# Reading a Binding Site Through Mutations: An Antibody Against VapC

The target is ribonuclease VapC from Bacteria, shown here as a sequence that may be one domain of the protein. VapC enzymes are known as the toxin half of toxin-antitoxin pairs.

Target sequence: MILVDTSVWIDHLRTSSLVLTQLLEEDRVLTHPFVLGELMLSGLVNREEILDLLEALPRAVHASHEEASQVVRRWSLDDRGVGWVDTHLLAATLLSEAQLWTHDKRLKAVSADAKIAFEERSS

The binder is an antibody Fv, a heavy-chain variable domain paired with a light-chain one. Residues are numbered sequentially along each chain.

Starting design, heavy chain then light chain: VH: QVQLVQSGAEVKKPGASVKVSCKASGYTFLIFDIHWVRQAPGQGLEWMGNIFPGNGETNYAEKFKNRVTMTRDTSISTAYMELSRLRSDDTAVYYCARDSFQGDLAYWGQGTLVTVSS VL: DIVMTQSPLSLPVTPGEPASISCRSSQNLSNNGDMSDVEWYLQKPGQSPQLLIYKISNRASGVPDRFSGSGSGTDFTLKISRVEAEDVGVYYCFQSFFDKYTFGQGTKVEIK

The target's site combines helices and loops. One helical stretch offers E67, S69, Q70, R73, R74 and W75, and another offers L94 and L95. Around them lie S76, D78, D79, E97, D113, A114 and K115. The surface is therefore mixed: greasy leucines, a tryptophan, and charges of both signs.

In the starting design, the heavy chain does the work. In CDR-H1, T28 hydrogen-bonds to target E67, L30 and I31 cover the leucines, and D33 pairs with target R74. In CDR-H2, F52 lies against target W75 and L94, while E57 pairs with target K115. In CDR-H3, D99 and D104 face target R73.

Both the structures and the verdicts below are computed; nothing here has been measured. Each design is compared with the parent, the best design so far.

## 1. Heavy-chain F52Y

F52 sits in CDR-H2, its ring against target W75 and L94. The mutation F52->Y keeps the ring and adds a polar hydroxyl. Does this patch welcome it?

Result: Predicted affinity falls, and the parent stays. Y52 now touches target R74 and W75 but no longer L94, and neighboring I31 also loses L94. A likely reason is that a polar group is a poorer match for leucine.

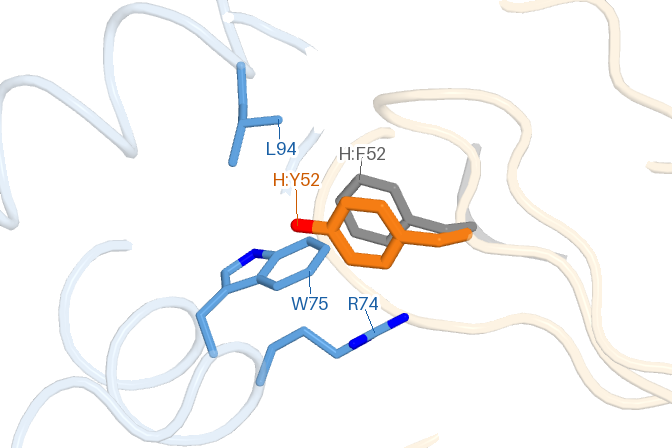
Heavy-chain F52Y near target R74, W75 and L94, with the old side chain gray, the new one orange and the target's residues blue. Each close-up shows one of several predicted models, with close polar atoms joined by dashes; some don't hold up in repeat predictions, and the text doesn't count them.

## 2. Heavy-chain T28Y with S100Q

T28, in CDR-H1, hydrogen-bonds to target E67 and rests against L95. S100, in CDR-H3, uses its backbone to hydrogen-bond to target R73. The design combines T28->Y and S100->Q. Can both places take a larger side chain?

Result: The pair is predicted to destabilize the complex by a large margin, so neither mutation is kept. The model cannot place either new residue with confidence, so their contacts are unknown. Crowding is a possible reason, since both side chains grow, but the pair does not show which one matters more.

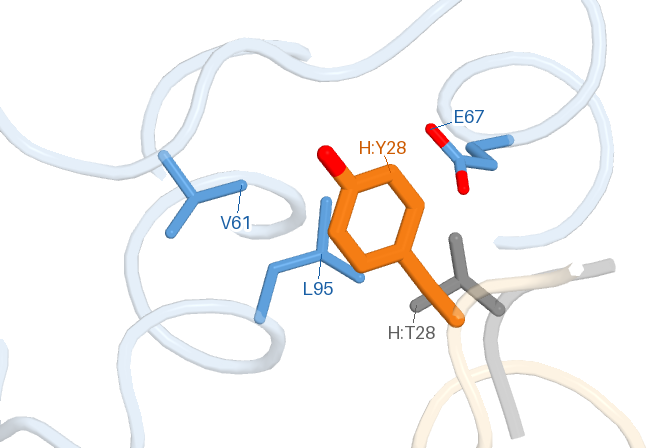
Heavy-chain T28Y near target V61, E67 and L95.

## 3. Heavy-chain E57Y with Q102D

E57, in CDR-H2, forms a salt bridge with target K115. Q102, in CDR-H3, has no steady contact with the target. The mutations are E57->Y and Q102->D. What happens when an aromatic ring replaces the acid facing a lysine?

Result: This is a poorer predicted binder, and the parent remains. Y57 still lies against target K115 but without the salt bridge, D102 finds no steady partner, and I31 loses L94. The lost charge pairing is a plausible cause, though the two mutations are not separated here.

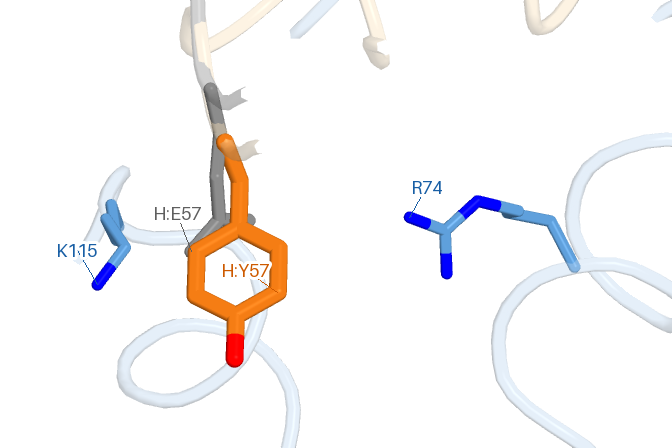
Heavy-chain E57Y near target R74 and K115.

## 4. Heavy-chain G54A

G54 sits in the CDR-H2 loop, with no steady target contact. G54->A adds a single methyl group. Can so small a change matter where nothing is touched?

Result: The mutation is computed to be favorable, and G54A is carried forward in the new parent. A54 itself still has no steady contact. Nearby, F32 gains target E67 while F52 loses L94. These contacts do not explain the gain; one possibility is that alanine makes the loop less flexible than glycine does.

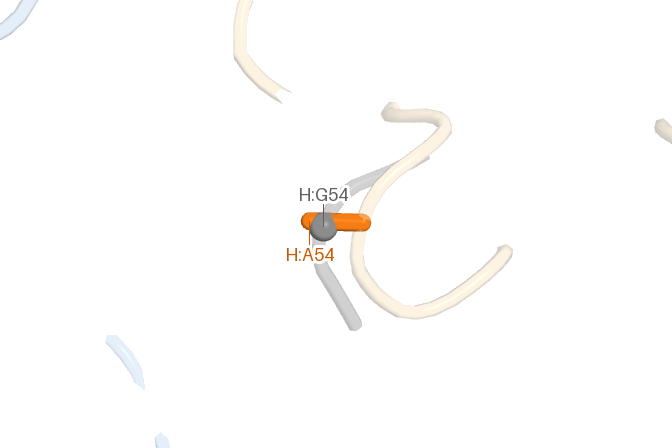
Heavy-chain G54A, with no target residue close enough to be drawn.

## 5. Heavy-chain N55S with E57Y

In this parent, N55 in CDR-H2 only grazes target A114 and K115, while E57 both lies against K115 and forms a salt bridge with it. The design makes N55->S and E57->Y together. How much does this edge of the site depend on them?

Result: Predicted affinity falls sharply, and both mutations are dropped. S55 has no steady contact, and Y57 keeps its packing against target K115 but not the salt bridge. Losing the negative charge is a likely contributor; the share due to N55S is unclear.

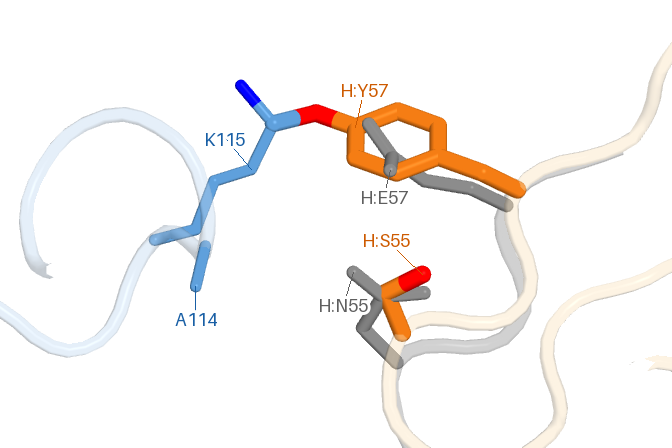
Heavy-chain E57Y and N55S near target A114 and K115.

## 6. Heavy-chain E57Y

Here E57->Y stands alone in the same parent, where E57 packs against target K115 and pairs with its charge. Is the ring's contact a fair exchange for the acid?

Result: The mutation is predicted to diminish binding greatly, and E57 stays. Y57 touches target K115 but has no charge to offer it, which probably explains the fall. This single change is enough for a large drop, so the previous result needs no contribution from N55S.

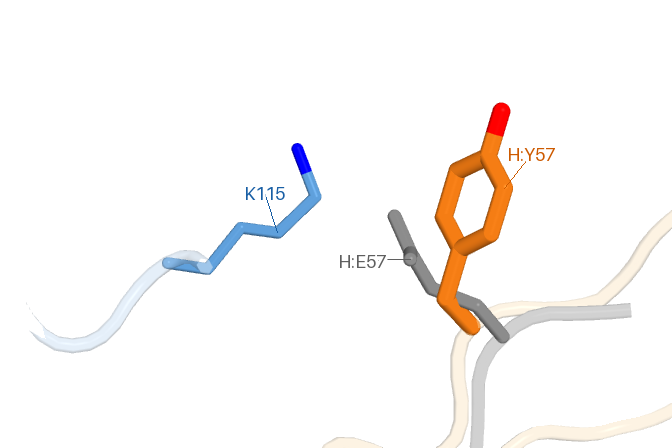
Heavy-chain E57Y near target K115.

## 7. Heavy-chain F101W with G103T

Both residues sit in CDR-H3. F101 packs against target S69, and G103 makes only marginal contact with R73. The mutations are F101->W and G103->T. Would a broader ring and an added side chain strengthen this loop?

Result: Predicted affinity is essentially unchanged, so the parent is retained. W101 covers target S69 and Q70 and adds a backbone hydrogen bond to Q70. T103 makes one to R73 through its own backbone, and I31 gains Q70. The added contacts bring no net benefit, and their list does not say why.

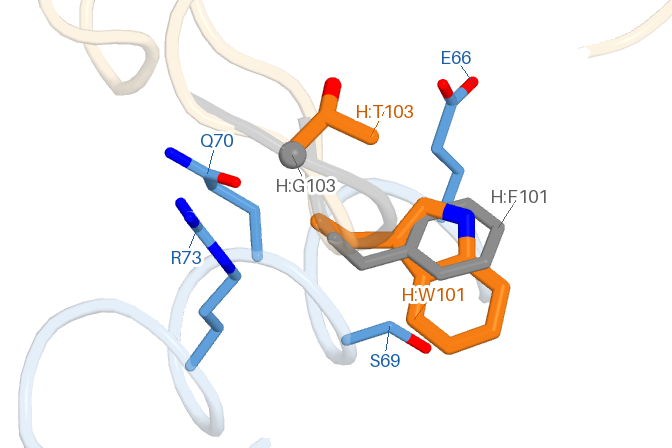
Heavy-chain F101W and G103T near target E66, S69, Q70 and R73.

## 8. Heavy-chain F52Y

With A54 now in the parent, F52 lies against target R74 and W75 rather than L94. F52->Y again adds a hydroxyl to the ring. Does the altered setting change the answer?

Result: The design holds level with the parent, which is kept. Y52 retains both neighbors and gains a hydrogen bond to target W75. Around it, A54 reaches L94, while I31 trades L94 for Q70. Probably the hydroxyl costs less here because F52 has no leucine contact to lose.

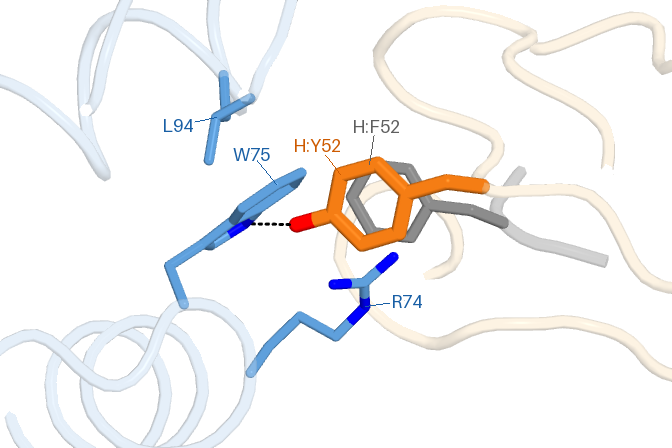
Heavy-chain F52Y near target R74, W75 and L94.

## 9. Heavy-chain E57A

E57 still packs against target K115 and forms its salt bridge. E57->A removes the charge and most of the side chain. If a tyrosine is too different, is a small, neutral residue tolerated?

Result: The mutation is computed to be unfavorable, and E57 remains. A57 has no steady contact with the target. As with tyrosine, the missing negative charge opposite K115 is the likely reason, although this drop is smaller than that of E57Y in the same parent.

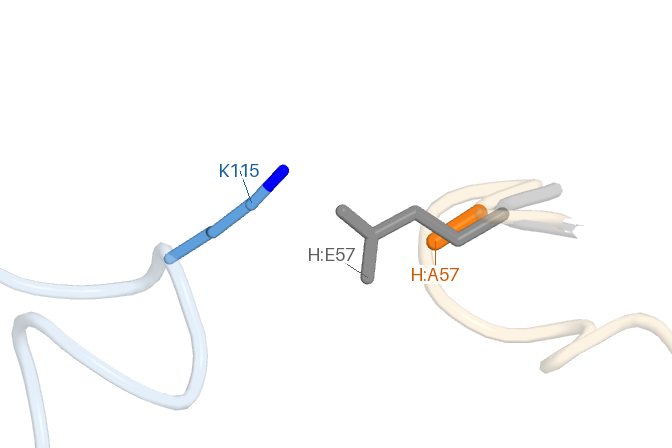
Heavy-chain E57A near target K115.

## 10. Heavy-chain G103Q

G103, in CDR-H3, barely meets target R73. G103->Q puts a long polar side chain there. Is there room for it to help?

Result: This is a poorer predicted binder, and G103 stays. Q103 gains a backbone hydrogen bond to target R73, and E57 adds a salt bridge with R74. Yet D33 no longer packs on R74, and E57 no longer packs on K115. The new bonds may not repay these nearby losses.

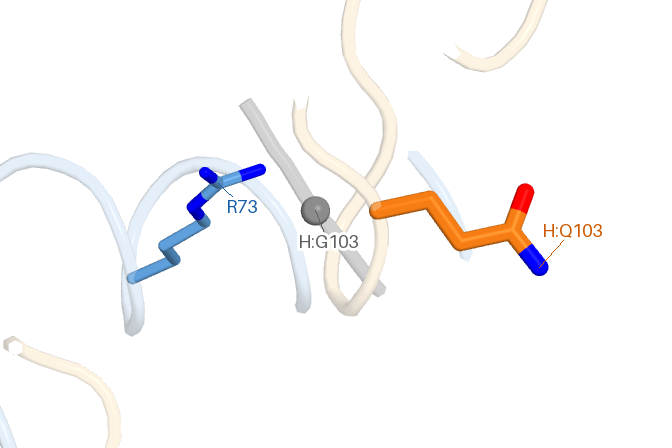
Heavy-chain G103Q near target R73.

## 11. Heavy-chain R98H with light-chain D34R

Heavy-chain R98, in CDR-H3, forms a salt bridge with target E66. Light-chain D34, in CDR-L1, sits close to target D78, another negative charge. The design makes R98->H and D34->R. Does the exchange of charges pay?

Result: The pair is predicted to boost binding, and both mutations enter the new parent. H98 has no steady contact, so the bridge to E66 is gone. Light-chain R34 forms a salt bridge with target D78 and both packs on and hydrogen-bonds to S76. Turning repulsion into attraction is the likely benefit, though R98H is not tested alone.

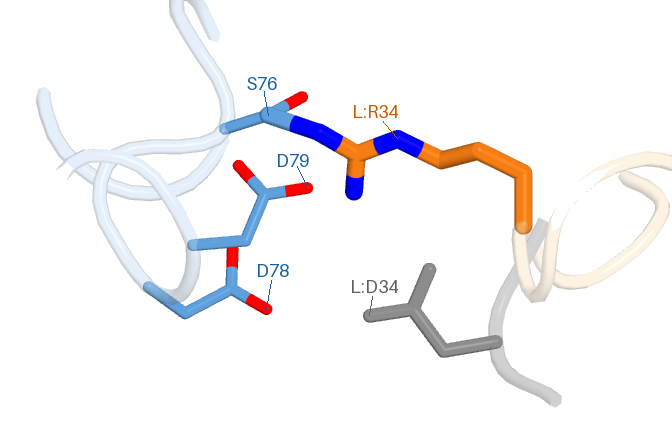
Light-chain D34R near target S76, D78 and D79.

## 12. Heavy-chain F32N with E57Y

F32, in CDR-H1, lies against target Q70, and E57 packs against K115. The mutations are F32->N and E57->Y. Could an amide suit the glutamine better than a ring does?

Result: Predicted affinity drops by a wide margin, and the parent stays. N32 does hydrogen-bond to target Q70, but I31 loses its backbone hydrogen bond to that same residue. Y57 only packs against K115. Removing the acid probably hurts again; the effect of F32N cannot be read from the pair.

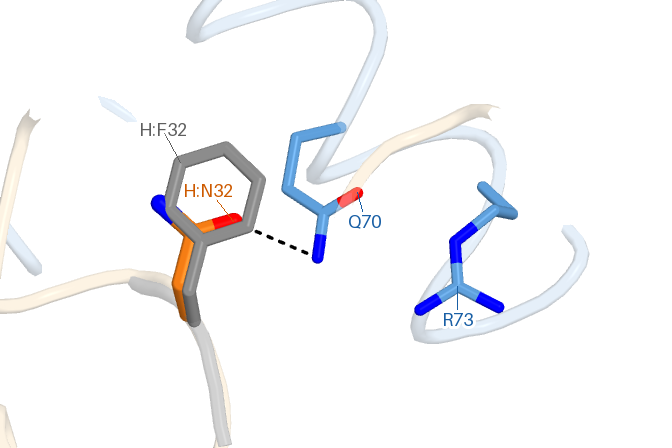
Heavy-chain F32N near target Q70 and R73.

## 13. Heavy-chain E57Y

E57->Y now stands alone in the current parent, where E57 packs against target K115 without a listed salt bridge. Does the acid still matter?

Result: The mutation is predicted to weaken the complex, so E57 is kept. Y57 packs against the same lysine, and light-chain R34 loses its hydrogen bond to target S76. A negative charge near K115 may help even without a close pairing. The fall is smaller than in the previous design, which hints that F32N adds harm.

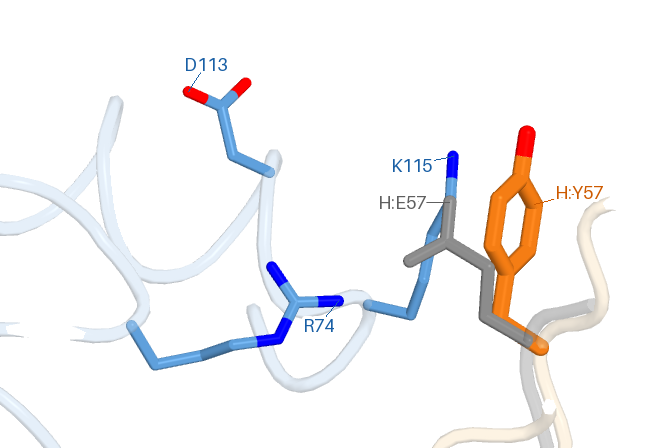
Heavy-chain E57Y near target R74, D113 and K115.

## 14. Heavy-chain L30T with light-chain R34Y

Heavy-chain L30, in CDR-H1, packs on target L95 and E97. Light-chain R34 holds target S76 and D78. The design makes L30->T and R34->Y. Can smaller and uncharged replacements keep these two outer contacts?

Result: The complex is predicted to be far less stable, and neither mutation is kept. T30 only grazes target L95, and Y34 has no steady contact. Lost greasy surface and lost charge could both contribute, but their shares are unknown.

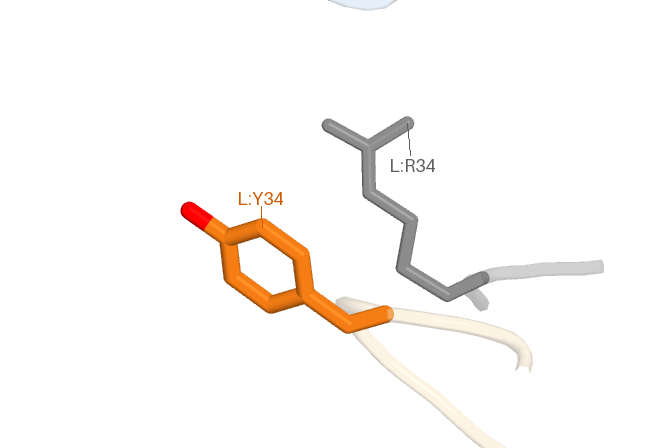
Light-chain R34Y, with the old binder laid onto the new pose and no target residue close enough to be drawn.

## 15. Heavy-chain T28F with A54L

T28 packs on and hydrogen-bonds to target E67, and A54 touches L94. The mutations are T28->F in CDR-H1 and A54->L in CDR-H2. With leucines nearby, is more greasy bulk welcome?

Result: The design is a much poorer predicted binder, and the parent is unchanged. Neither new residue is placed confidently, so no contacts can be read. Crowding is again possible, because both side chains are larger, but the two effects are not separated.

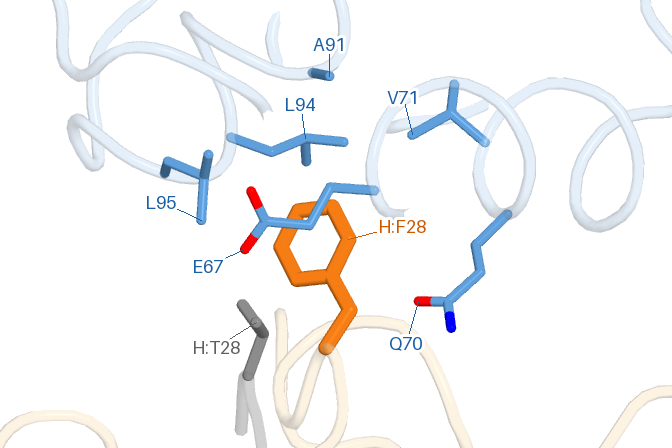
Heavy-chain T28F near target E67, Q70, V71, A91, L94 and L95.

## 16. Heavy-chain F52Y

F52 packs on target R74 and W75 in this parent too. F52->Y offers the ring a hydroxyl once more. Does it matter with light-chain R34 in place?

Result: Predicted binding is about equal, and F52 stays. Y52 gains a hydrogen bond to target W75, while N55 loses packing on K115 and light-chain R34 loses its hydrogen bond to S76. Gains and losses may roughly cancel.

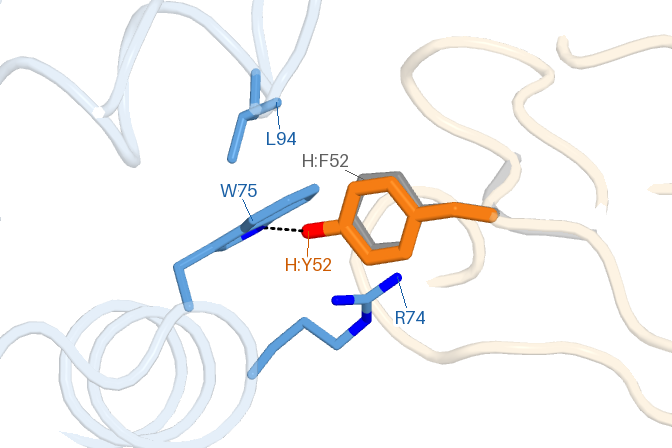
Heavy-chain F52Y near target R74, W75 and L94.

## The best design

The overall best is the parent from design 11, carrying heavy-chain G54A and R98H and light-chain D34R. It is predicted to bind far better than the starting design.

Final design, heavy chain then light chain: VH: QVQLVQSGAEVKKPGASVKVSCKASGYTFLIFDIHWVRQAPGQGLEWMGNIFPANGETNYAEKFKNRVTMTRDTSISTAYMELSRLRSDDTAVYYCAHDSFQGDLAYWGQGTLVTVSS VL: DIVMTQSPLSLPVTPGEPASISCRSSQNLSNNGRMSDVEWYLQKPGQSPQLLIYKISNRASGVPDRFSGSGSGTDFTLKISRVEAEDVGVYYCFQSFFDKYTFGQGTKVEIK

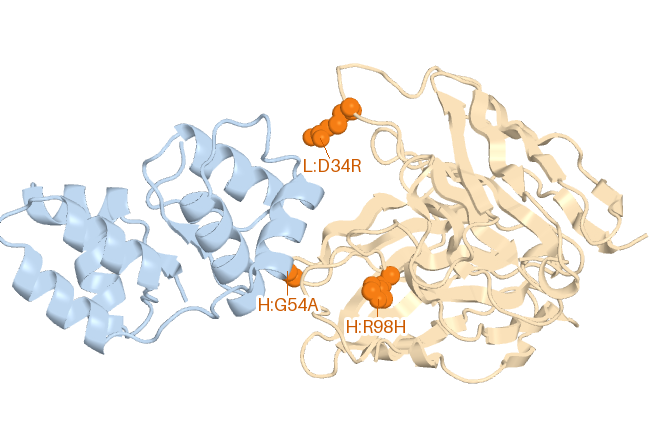
The whole final complex, with the target pale blue, the binder pale orange and the side chains that differ from the start shown as orange spheres.

## What this target wants from a binder

The predictions favor an acid at heavy-chain 57, facing target K115. Tyrosine there falls every time, alone or in company, and alanine falls too. Contact with the lysine is not enough; avoid giving up the negative charge.

At heavy-chain 52, they favor an aromatic ring beside target R74 and W75. Phenylalanine is the safer choice: tyrosine is worse in the first setting and neutral in two later ones.

CDR-H1 appears to want a modest, polar T28 near target E67, and greasy L30 and I31 near the leucines. Large aromatics at 28 and threonine at 30 appear only in paired designs that fall badly, so this advice is tentative. F32 is also worth keeping, with similar doubt.

At heavy-chain 54, alanine is favored over glycine. Leucine fares badly, but only alongside T28F. In CDR-H3, glycine at 103 is favored over glutamine, while threonine there is neutral when paired with F101W. D99, which faces target R73, and D33, which faces R74, make sensible charge pairs, but neither is tested by mutation.

On the light chain, a positive residue at 34 suits target D78, and an acid there faces like charge. The arginine arrives with R98H and is lost alongside L30T, so its own share remains uncertain. Overall, the predictions favor matching each charge with its opposite, keeping greasy side chains by the leucines, and being wary of bulk where the fit may be tight.